Student: The target is an RNA-binding protein from Thermoprotei: MCESKAILIKNNTEETLLNDVILLEKEGPKYVLYNIEGKKLVLSEEYTLVKIDFLKHTIFFAGHVK

The starting antibody Fv, with each chain numbered sequentially, is: VH: EVQLLESGGGLVQPGGSLRLSCAASGFTSSLIRMSWVRQAPGKGLELVSDIQSKVAGYATYYSDSVKDRFTISRDDSKNTLYLQMNSLRAEDTAVYYCTVDDPNTPEYWGQGTLVTVSS VL: DIQLTQSPSSLSASVGDRVTITCRASQSLKKGFINLLHWYQQKPGKAPKLLIYRASTLQSGVPSRFSGSGSGTDFTLTISSLQPEDFATYYCQHSLGDSFTFGGGTKVEIK

Folding the sequences together gives this model.
Amino acid sequence: MCESKAILIKNNTEETLLNDVILLEKEGPKYVLYNIEGKKLVLSEEYTLVKIDFLKHTIFFAGHVK
Amino acid sequence: EVQLLESGGGLVQPGGSLRLSCAASGFTSSLIRMSWVRQAPGKGLELVSDIQSKVAGYATYYSDSVKDRFTISRDDSKNTLYLQMNSLRAEDTAVYYCTVDDPNTPEYWGQGTLVTVSS
Amino acid sequence: DIQLTQSPSSLSASVGDRVTITCRASQSLKKGFINLLHWYQQKPGKAPKLLIYRASTLQSGVPSRFSGSGSGTDFTLTISSLQPEDFATYYCQHSLGDSFTFGGGTKVEIK
């Protein structure tokens, strides 16, 4: 199964949020990520999903936008 | 290589206050969730409180047994977790462990600090 | 809140025995195809140590005599051949939801 990497885009930089993501859910206004190791990462509601690159297996988020 | 060092435990009378600290070293991730877990003498493990990472908005959790008496906080510039304990009771007597859960590395536990609440 | 019930609360066994400890959750701990149930070992005077995560995956460095099984609400920790160093208390813990909780623990004593 293809695991994905979750990335936070900041201006001109990218920060890895979670490796080997197997599940992305939305619980109310918040995105929740789970990886193959069973780790859970909750993103506060300021973070939005901006792109999924299926070829690179990458999920991109951005922080609060004014 | 990650190390957690708790401090601030000791003997205190009922109704008193203590502040626990947990200095974390050996990691640089700002994605960590930090927790206080306690264990009363001869008893099991109990989550006391935790505080989420910056990306999770620093959301906090308190067990019902400590709600409104304990306050969790963290200072990411110092990689330090705190637990302010007010209105202490005999049932708060326990070893208090600091834990760190980084989504991309194994979890870590400190060695614990003893808090004794007695007259 | 999700409650975890471990049984038995304590047991005594001989070296070489097969030991089975159970953990039952008040609601399913399954998220997708992973079970967010973990097993810890705690020896006297020490902090807890992760043995098994995601119900059945051994943590690095954990002897193969330890195994975990189960899904959803019912989980089992098995020690296939008990060794003297396995004297400890074992806890299950879930990580589903906004917080985590521990089971009540199972104390394993070597006869």
């Amino acid at each position: 199964m293809c695991e994905s990497k979750a990335i936070l885009i900041k201006n001109n930089t990218e920060e890895t949020l979670l490796n080997d993501v197997i599940l992305l859910e939305k619980e109310g206004p918040k995105y929740v990520l789970y990886n193959i190791e069973g780790k859970k990462l909750v993103l506060s509601e300021e973070y939005t999903l901006v792109k999924i690159d299926f070829l690179k297996h990458t999920i991109f988020f951005a922080g609060h936008v004014k | 290589e990650v190390q957690l060092l708790e401090s601030g435990g000791g003997l205190v009378q009922p109704g008193g206050s203590l502040r626990l600290s947990c200095a974390a070293s050996g990691f640089t991730s700002s994605l960590i969730r930090m927790s206080w877990v306690r264990q009363a003498p001869g008893k099991g493990l109990e989550l006391v409180s935790d505080i989420q990472s910056k990306v999770a908005g620093y959301a906090t959790y308190y067990s019902d047994s400590v709600k409104d008496r304990f306050t969790i906080s963290r200072d990411d510039s110092k990689n330090t977790l705190y637990l302010q304990m007010n209105s202490l009771r005999a049932e708060d007597t326990a070893v208090y462990y600091c834990t760190v859960d980084d989504p991309n590395t194994p979890e870590y536990w400190g060695q614990g600090t003893l808090v004794t609440v007695s007259s | 809140d999700i409650q975890l019930t471990q049984s038995p609360s304590s047991l005594s066994a001989s070296v070489g025995d097969r030991v089975t400890i159970t953990c039952r959750a008040s609601q399913s701990l399954k998220k997708g195809f992973i079970n967010l149930l973990h097993w810890y070992q705690q020896k006297p005077g020490k902090a807890p140590k992760l043995l098994i995560y995601r119900a059945s995956t051994l943590q690095s460095g954990v002897p193969s005599r330890f195994s975990g099984s189960g899904s959803g609400t019912d989980f089992t920790l098995t020690i296939s051949s008990l060794q003297p160093e396995d004297f400890a208390t074992y806890y299950c813990q879930h990580s589903l939801g906004d917080s985590f909780t521990f089971g009540g623990g199972t104390k394993v004593e070597i006869k």

Tutor: All the structures and binding effects here are computed, not measured, and may be mistaken.

Student: What does VH P103V do?

Tutor: Predicted binding is much weaker. This CDR-H3 proline lightly touches target L17, L18, N35, K39 and L41, whereas the valine mutant has no reliable placement. Proline restricts the backbone, so it may hold the loop in shape.

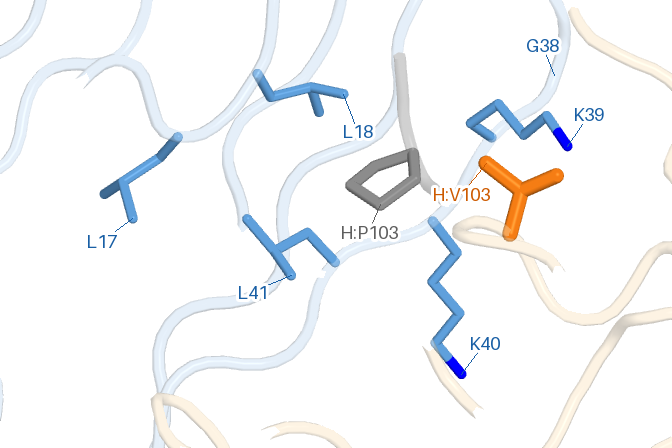
VH P103V laid onto the earlier pose near target L17, L18, K39 and L41, with the old side chain gray, the new orange and target residues blue. Only one of the repeated predictions is pictured each time, with dashes for its possible hydrogen bonds; the text counts only contacts that most of the models share.

Student: And VL K31R, in CDR-L1?

Tutor: Predicted binding hardly changes. Like lysine, arginine forms a salt bridge with target E25 and rests against L23 and Y34. Either long, positive side chain seems to serve.

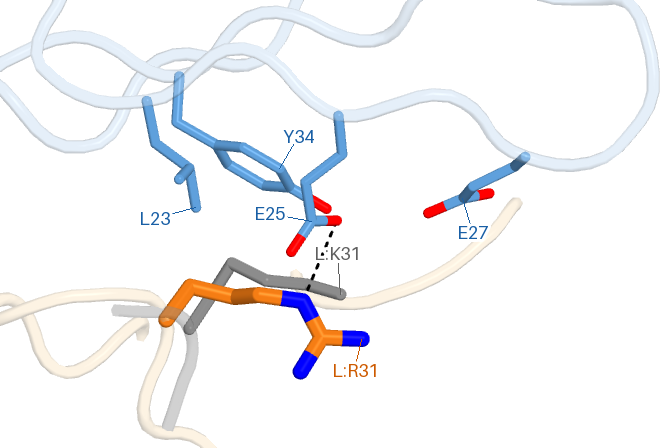
VL K31R with target L23, E25, E27 and Y34.

Student: How about VH L31D/VL L36P?

Tutor: The pair makes predicted binding far weaker. In the incumbent, VH L31 lies against target L17, and VL L36 against target Y34 and G38. The mutant cannot be placed dependably. Aspartate suits a greasy contact poorly and proline could distort CDR-L1, so either may be responsible.

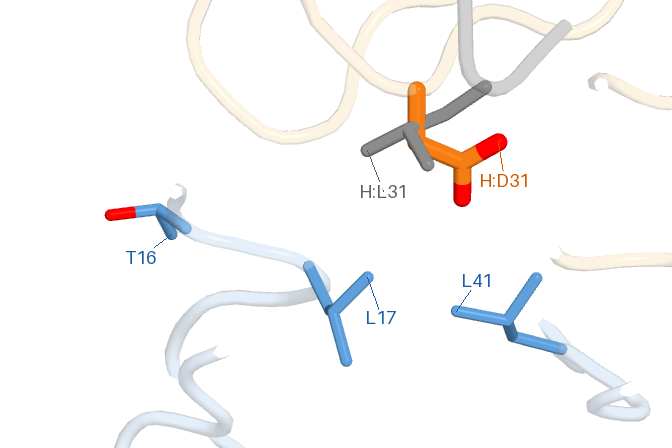
VH L31D with target T16, L17 and L41.

Student: What happens with VL L96P?

Tutor: Predicted binding stays about level. This CDR-L3 position trades a glancing contact with target Y34 for one with K40. VH A56 loses target V42 and VL G97 loses its backbone hydrogen bond to target K40, apparently at little cost.

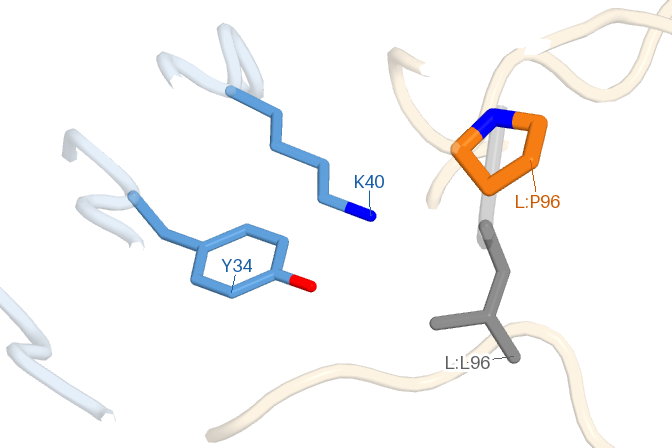
VL L96P with target Y34 and K40.

Student: And VH D102T?

Tutor: Predicted binding is essentially unchanged. The aspartate only grazes target K39, while threonine makes a backbone hydrogen bond to it. The charge here looks dispensable.

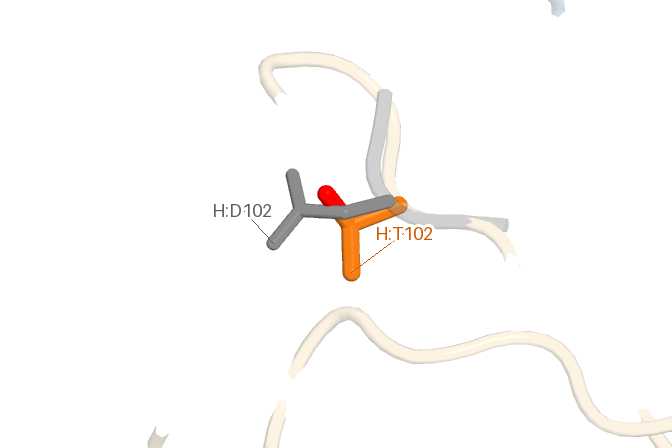
VH D102T, with no target residue near enough to draw.

Student: What about VH P106D/VL I34L?

Tutor: Predicted binding is stronger, and this mutant becomes the incumbent. VH 106 still just brushes target K39, VL 34 still sits against target I22, and VH T105 loses its backbone hydrogen bond to K39. Aspartate may attract the lysine, or leucine may fit better, but the contacts settle neither idea.

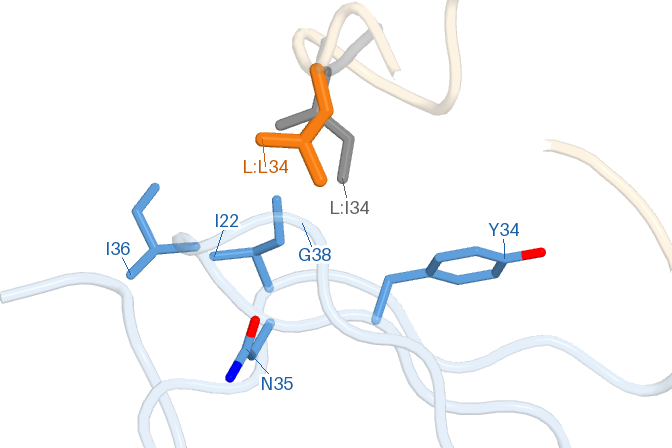
VL I34L with target I22, Y34, N35, I36 and G38.

Student: How does VH D101S/N104D fare?

Tutor: Its predicted binding is much weaker. In the incumbent, D101 forms a salt bridge with target K39, while N104 hydrogen-bonds to the backbone of target L17 and N19 and leans on L18. No convincing complex emerges for the mutant. Serine drops the charge and aspartate lacks asparagine's donor group, so both are suspects.

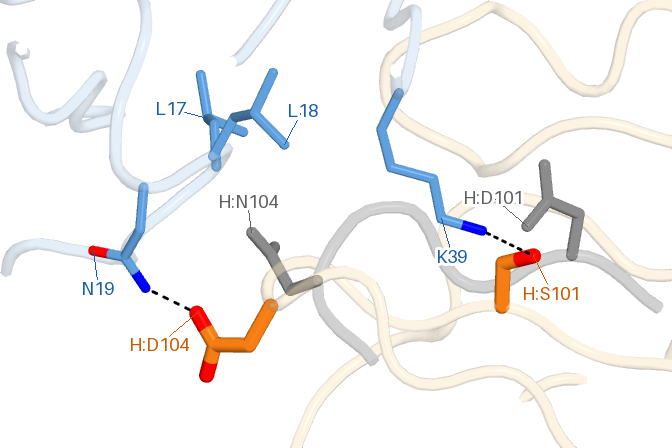
VH D101S/N104D with target L17, L18, N19 and K39.

Student: And VH D101P/P103R?

Tutor: Predicted binding becomes far weaker, with no trustworthy binding mode. The mutations remove the acid paired with target K39 and replace the neighboring proline with a positive residue that could repel that lysine. Since P103V is damaging alone, this doesn't prove that D101 is essential.

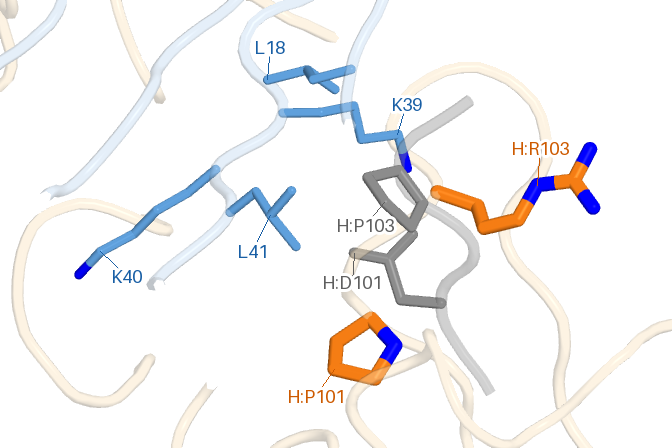
VH D101P/P103R laid onto the earlier pose, with target L18, K39, K40 and L41.

Student: What comes of VH G57S/D102R?

Tutor: Weaker predicted binding. In CDR-H2, S57 turns a faint contact with target S44 into a hydrogen bond, and R102 makes a backbone bond to target K39. Other contacts form too, but VH L31 loses target L17 and L41, and VH A56 loses target V42. That rearrangement, or arginine's charge near K39, may outweigh the gains.

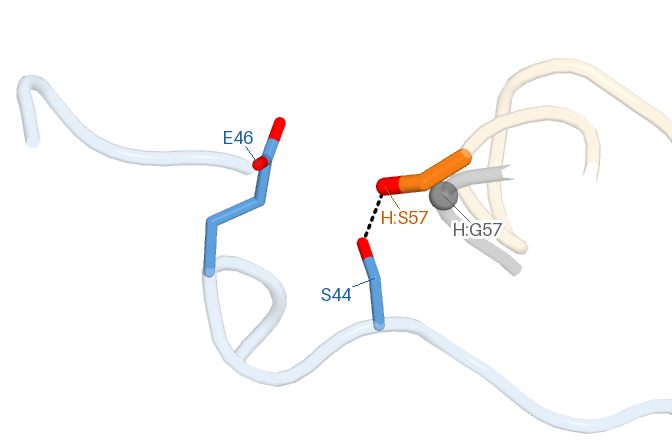
VH G57S with target S44 and E46.

Student: And VL G32S, in CDR-L1?

Tutor: Predicted binding is about the same. Glycine has no lasting contact, and serine only skims target L23.

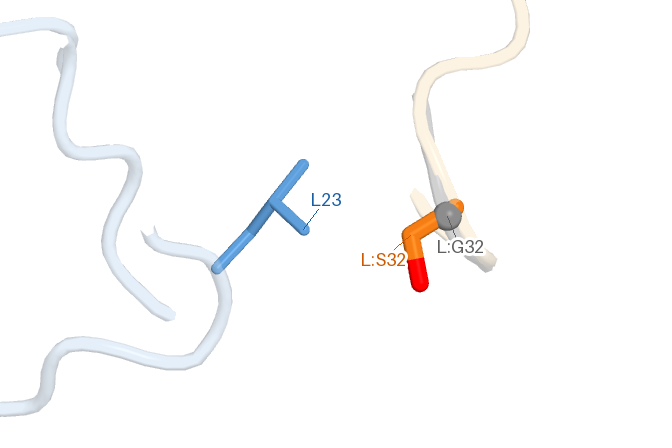
VL G32S with target L23.

Student: What does VH T105S do?

Tutor: It gives stronger predicted binding and joins the incumbent. Threonine has no persistent contact, while serine lightly touches target K39. VH P103 gains a backbone hydrogen bond to target N35, although VH L31 loses target L41. Removing a methyl group may let CDR-H3 settle more comfortably.

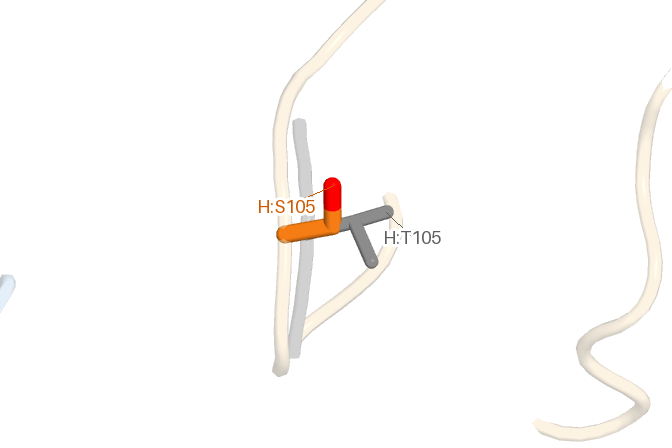
VH T105S, with no target residue within drawing range.

Student: How about VH Q52D/VL G32L?

Tutor: Predicted binding is stronger, so both mutations are carried forward. VH 52 grazes target V42 before and after, while VL L32 reaches target I22 and L23, which glycine doesn't. These contacts are too light to explain the gain or credit either mutation.

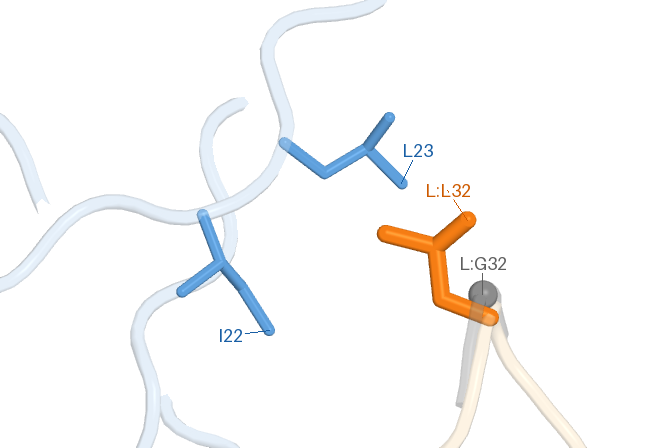
VL G32L with target I22 and L23.

Student: And VH V55S/D102S?

Tutor: Against the new incumbent, predicted binding is much weaker. V55 in CDR-H2 nestles against target L43 and Y47. Serine keeps Y47 and the backbone bonds to target S44, and adds a bond to the backbone of target V42, but loses L43.

S102 and VH S105 gain backbone bonds to target K39, while VH P103 loses its bond to target N35 and VH N104 loses one to target N19. Because D102T is tolerated, losing valine's hydrophobic contact is the likelier cause, though it isn't isolated.

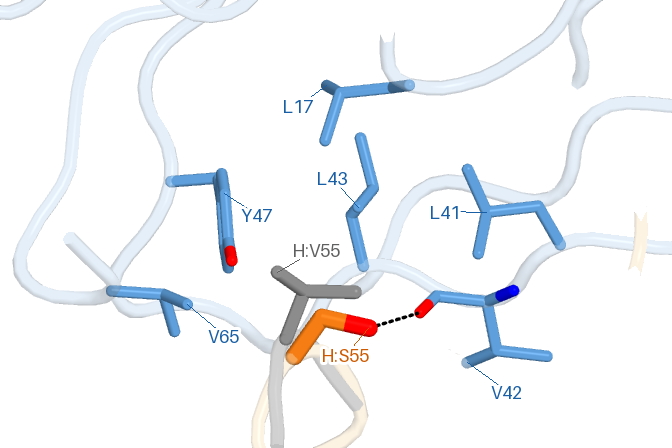
VH V55S with target L41, V42, L43 and Y47.

Student: What about VL L32I?

Tutor: Predicted binding holds steady. Isoleucine sits more firmly against target L23, where leucine brushes both I22 and L23, but that brings no clear benefit.

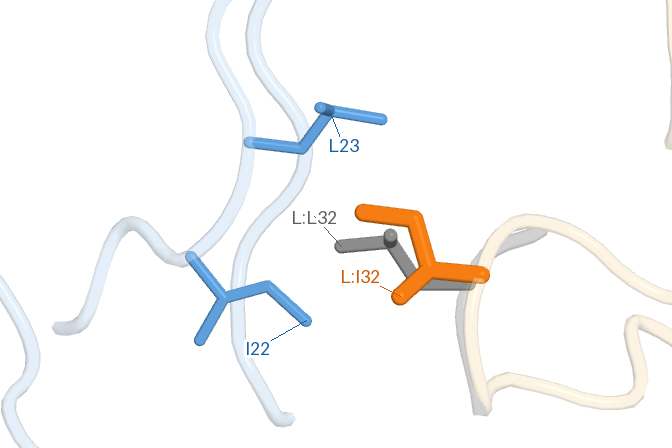
VL L32I with target I22 and L23.

Student: And VL F33I/G97L?

Tutor: There is little change in predicted binding. I33 keeps target I22 but loses I36, which VL L34 picks up, perhaps compensating. L97 merely grazes target K40 in place of glycine's backbone hydrogen bond, and VH P103 loses its bond to target N35, so neither bond looks essential.

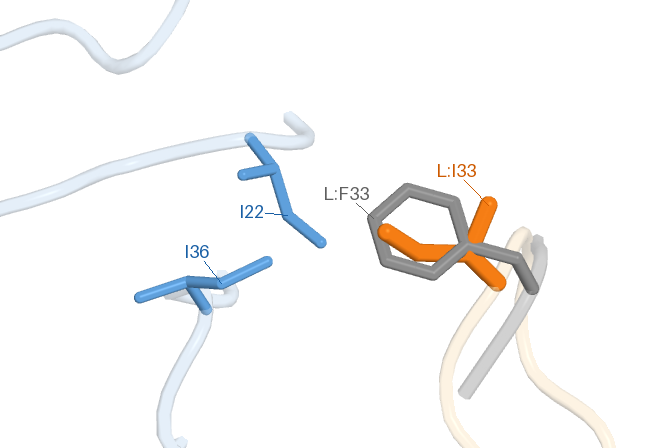
VL F33I with target I22 and I36.

Student: How does VH G57N/VL L32E fare?

Tutor: Predicted binding is comparable to the incumbent's. VH N57 skims target S44 as glycine does. VL E32 rests against target L23, presumably through its carbon stem, suggesting that this position needn't be hydrophobic.

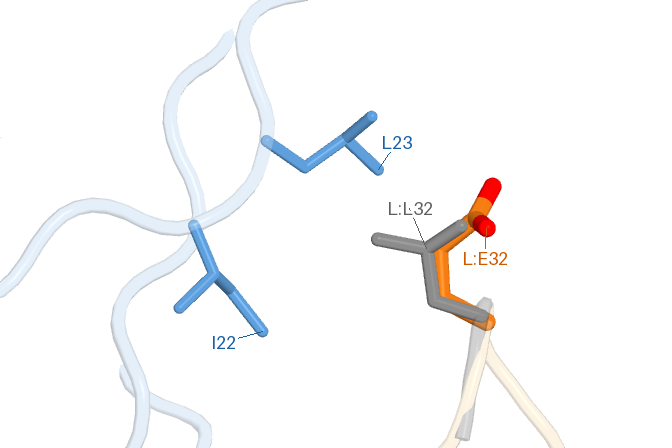
VL L32E with target I22 and L23.

Student: And VH E107L?

Tutor: It leaves predicted binding about where it is. Both residues only brush target K39, so this CDR-H3 charge seems to add little. VH V55 gains contact with target L41, to no evident advantage.

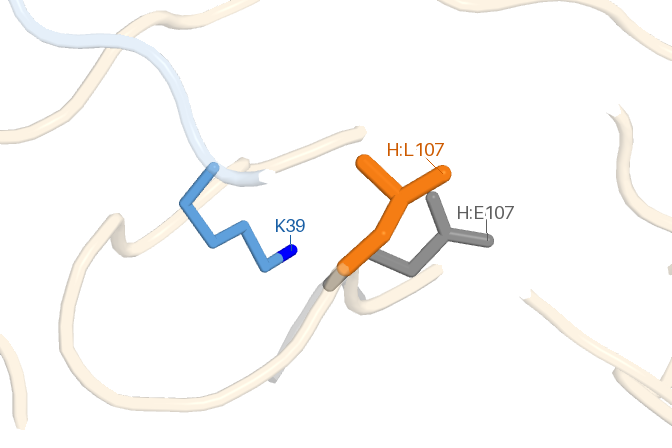
VH E107L with target K39.

Student: Which design is best overall?

Tutor: The incumbent carrying VH Q52D/T105S/P106D and VL G32L/I34L. Its predicted binding is much stronger than the starting design's, with moderate confidence in the modelled interface.

Its sequence is: VH: EVQLLESGGGLVQPGGSLRLSCAASGFTSSLIRMSWVRQAPGKGLELVSDIDSKVAGYATYYSDSVKDRFTISRDDSKNTLYLQMNSLRAEDTAVYYCTVDDPNSDEYWGQGTLVTVSS VL: DIQLTQSPSSLSASVGDRVTITCRASQSLKKLFLNLLHWYQQKPGKAPKLLIYRASTLQSGVPSRFSGSGSGTDFTLTISSLQPEDFATYYCQHSLGDSFTFGGGTKVEIK

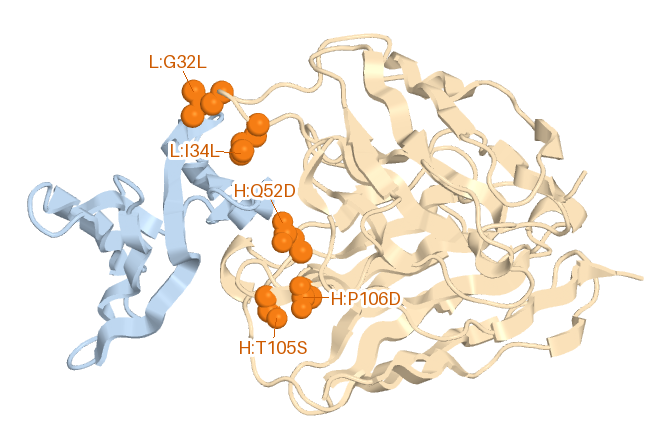
The final complex, with the target pale blue, the binder pale orange and side chains that differ from the start as orange spheres.

Student: What does this target want from a binder?

Tutor: In CDR-H3, the predictions favor proline at VH 103 and a small serine at VH 105. They also support keeping the acid at VH 101 facing target K39 and the amide at VH 104 facing the backbone of target L17 and N19, though neither is changed alone.

Around that loop, they favor hydrophobic side chains: VH V55 against target L43 and Y47, VH L31 against target L17, and VL 33, 34 and 36 along target I22, I36 and G38. Lysine or arginine at VL 31 complements target E25. VL Y53 and R54 hydrogen-bond to target E37 and the backbone of I36, but go untested. VL 32, 96 and 97 and VH 107 appear more forgiving.

The predictions argue against replacing VH P103, stripping CDR-H3 of its polar anchors, or trading hydrophobic contacts for polar ones at VH 31 and 55, even when new hydrogen bonds appear.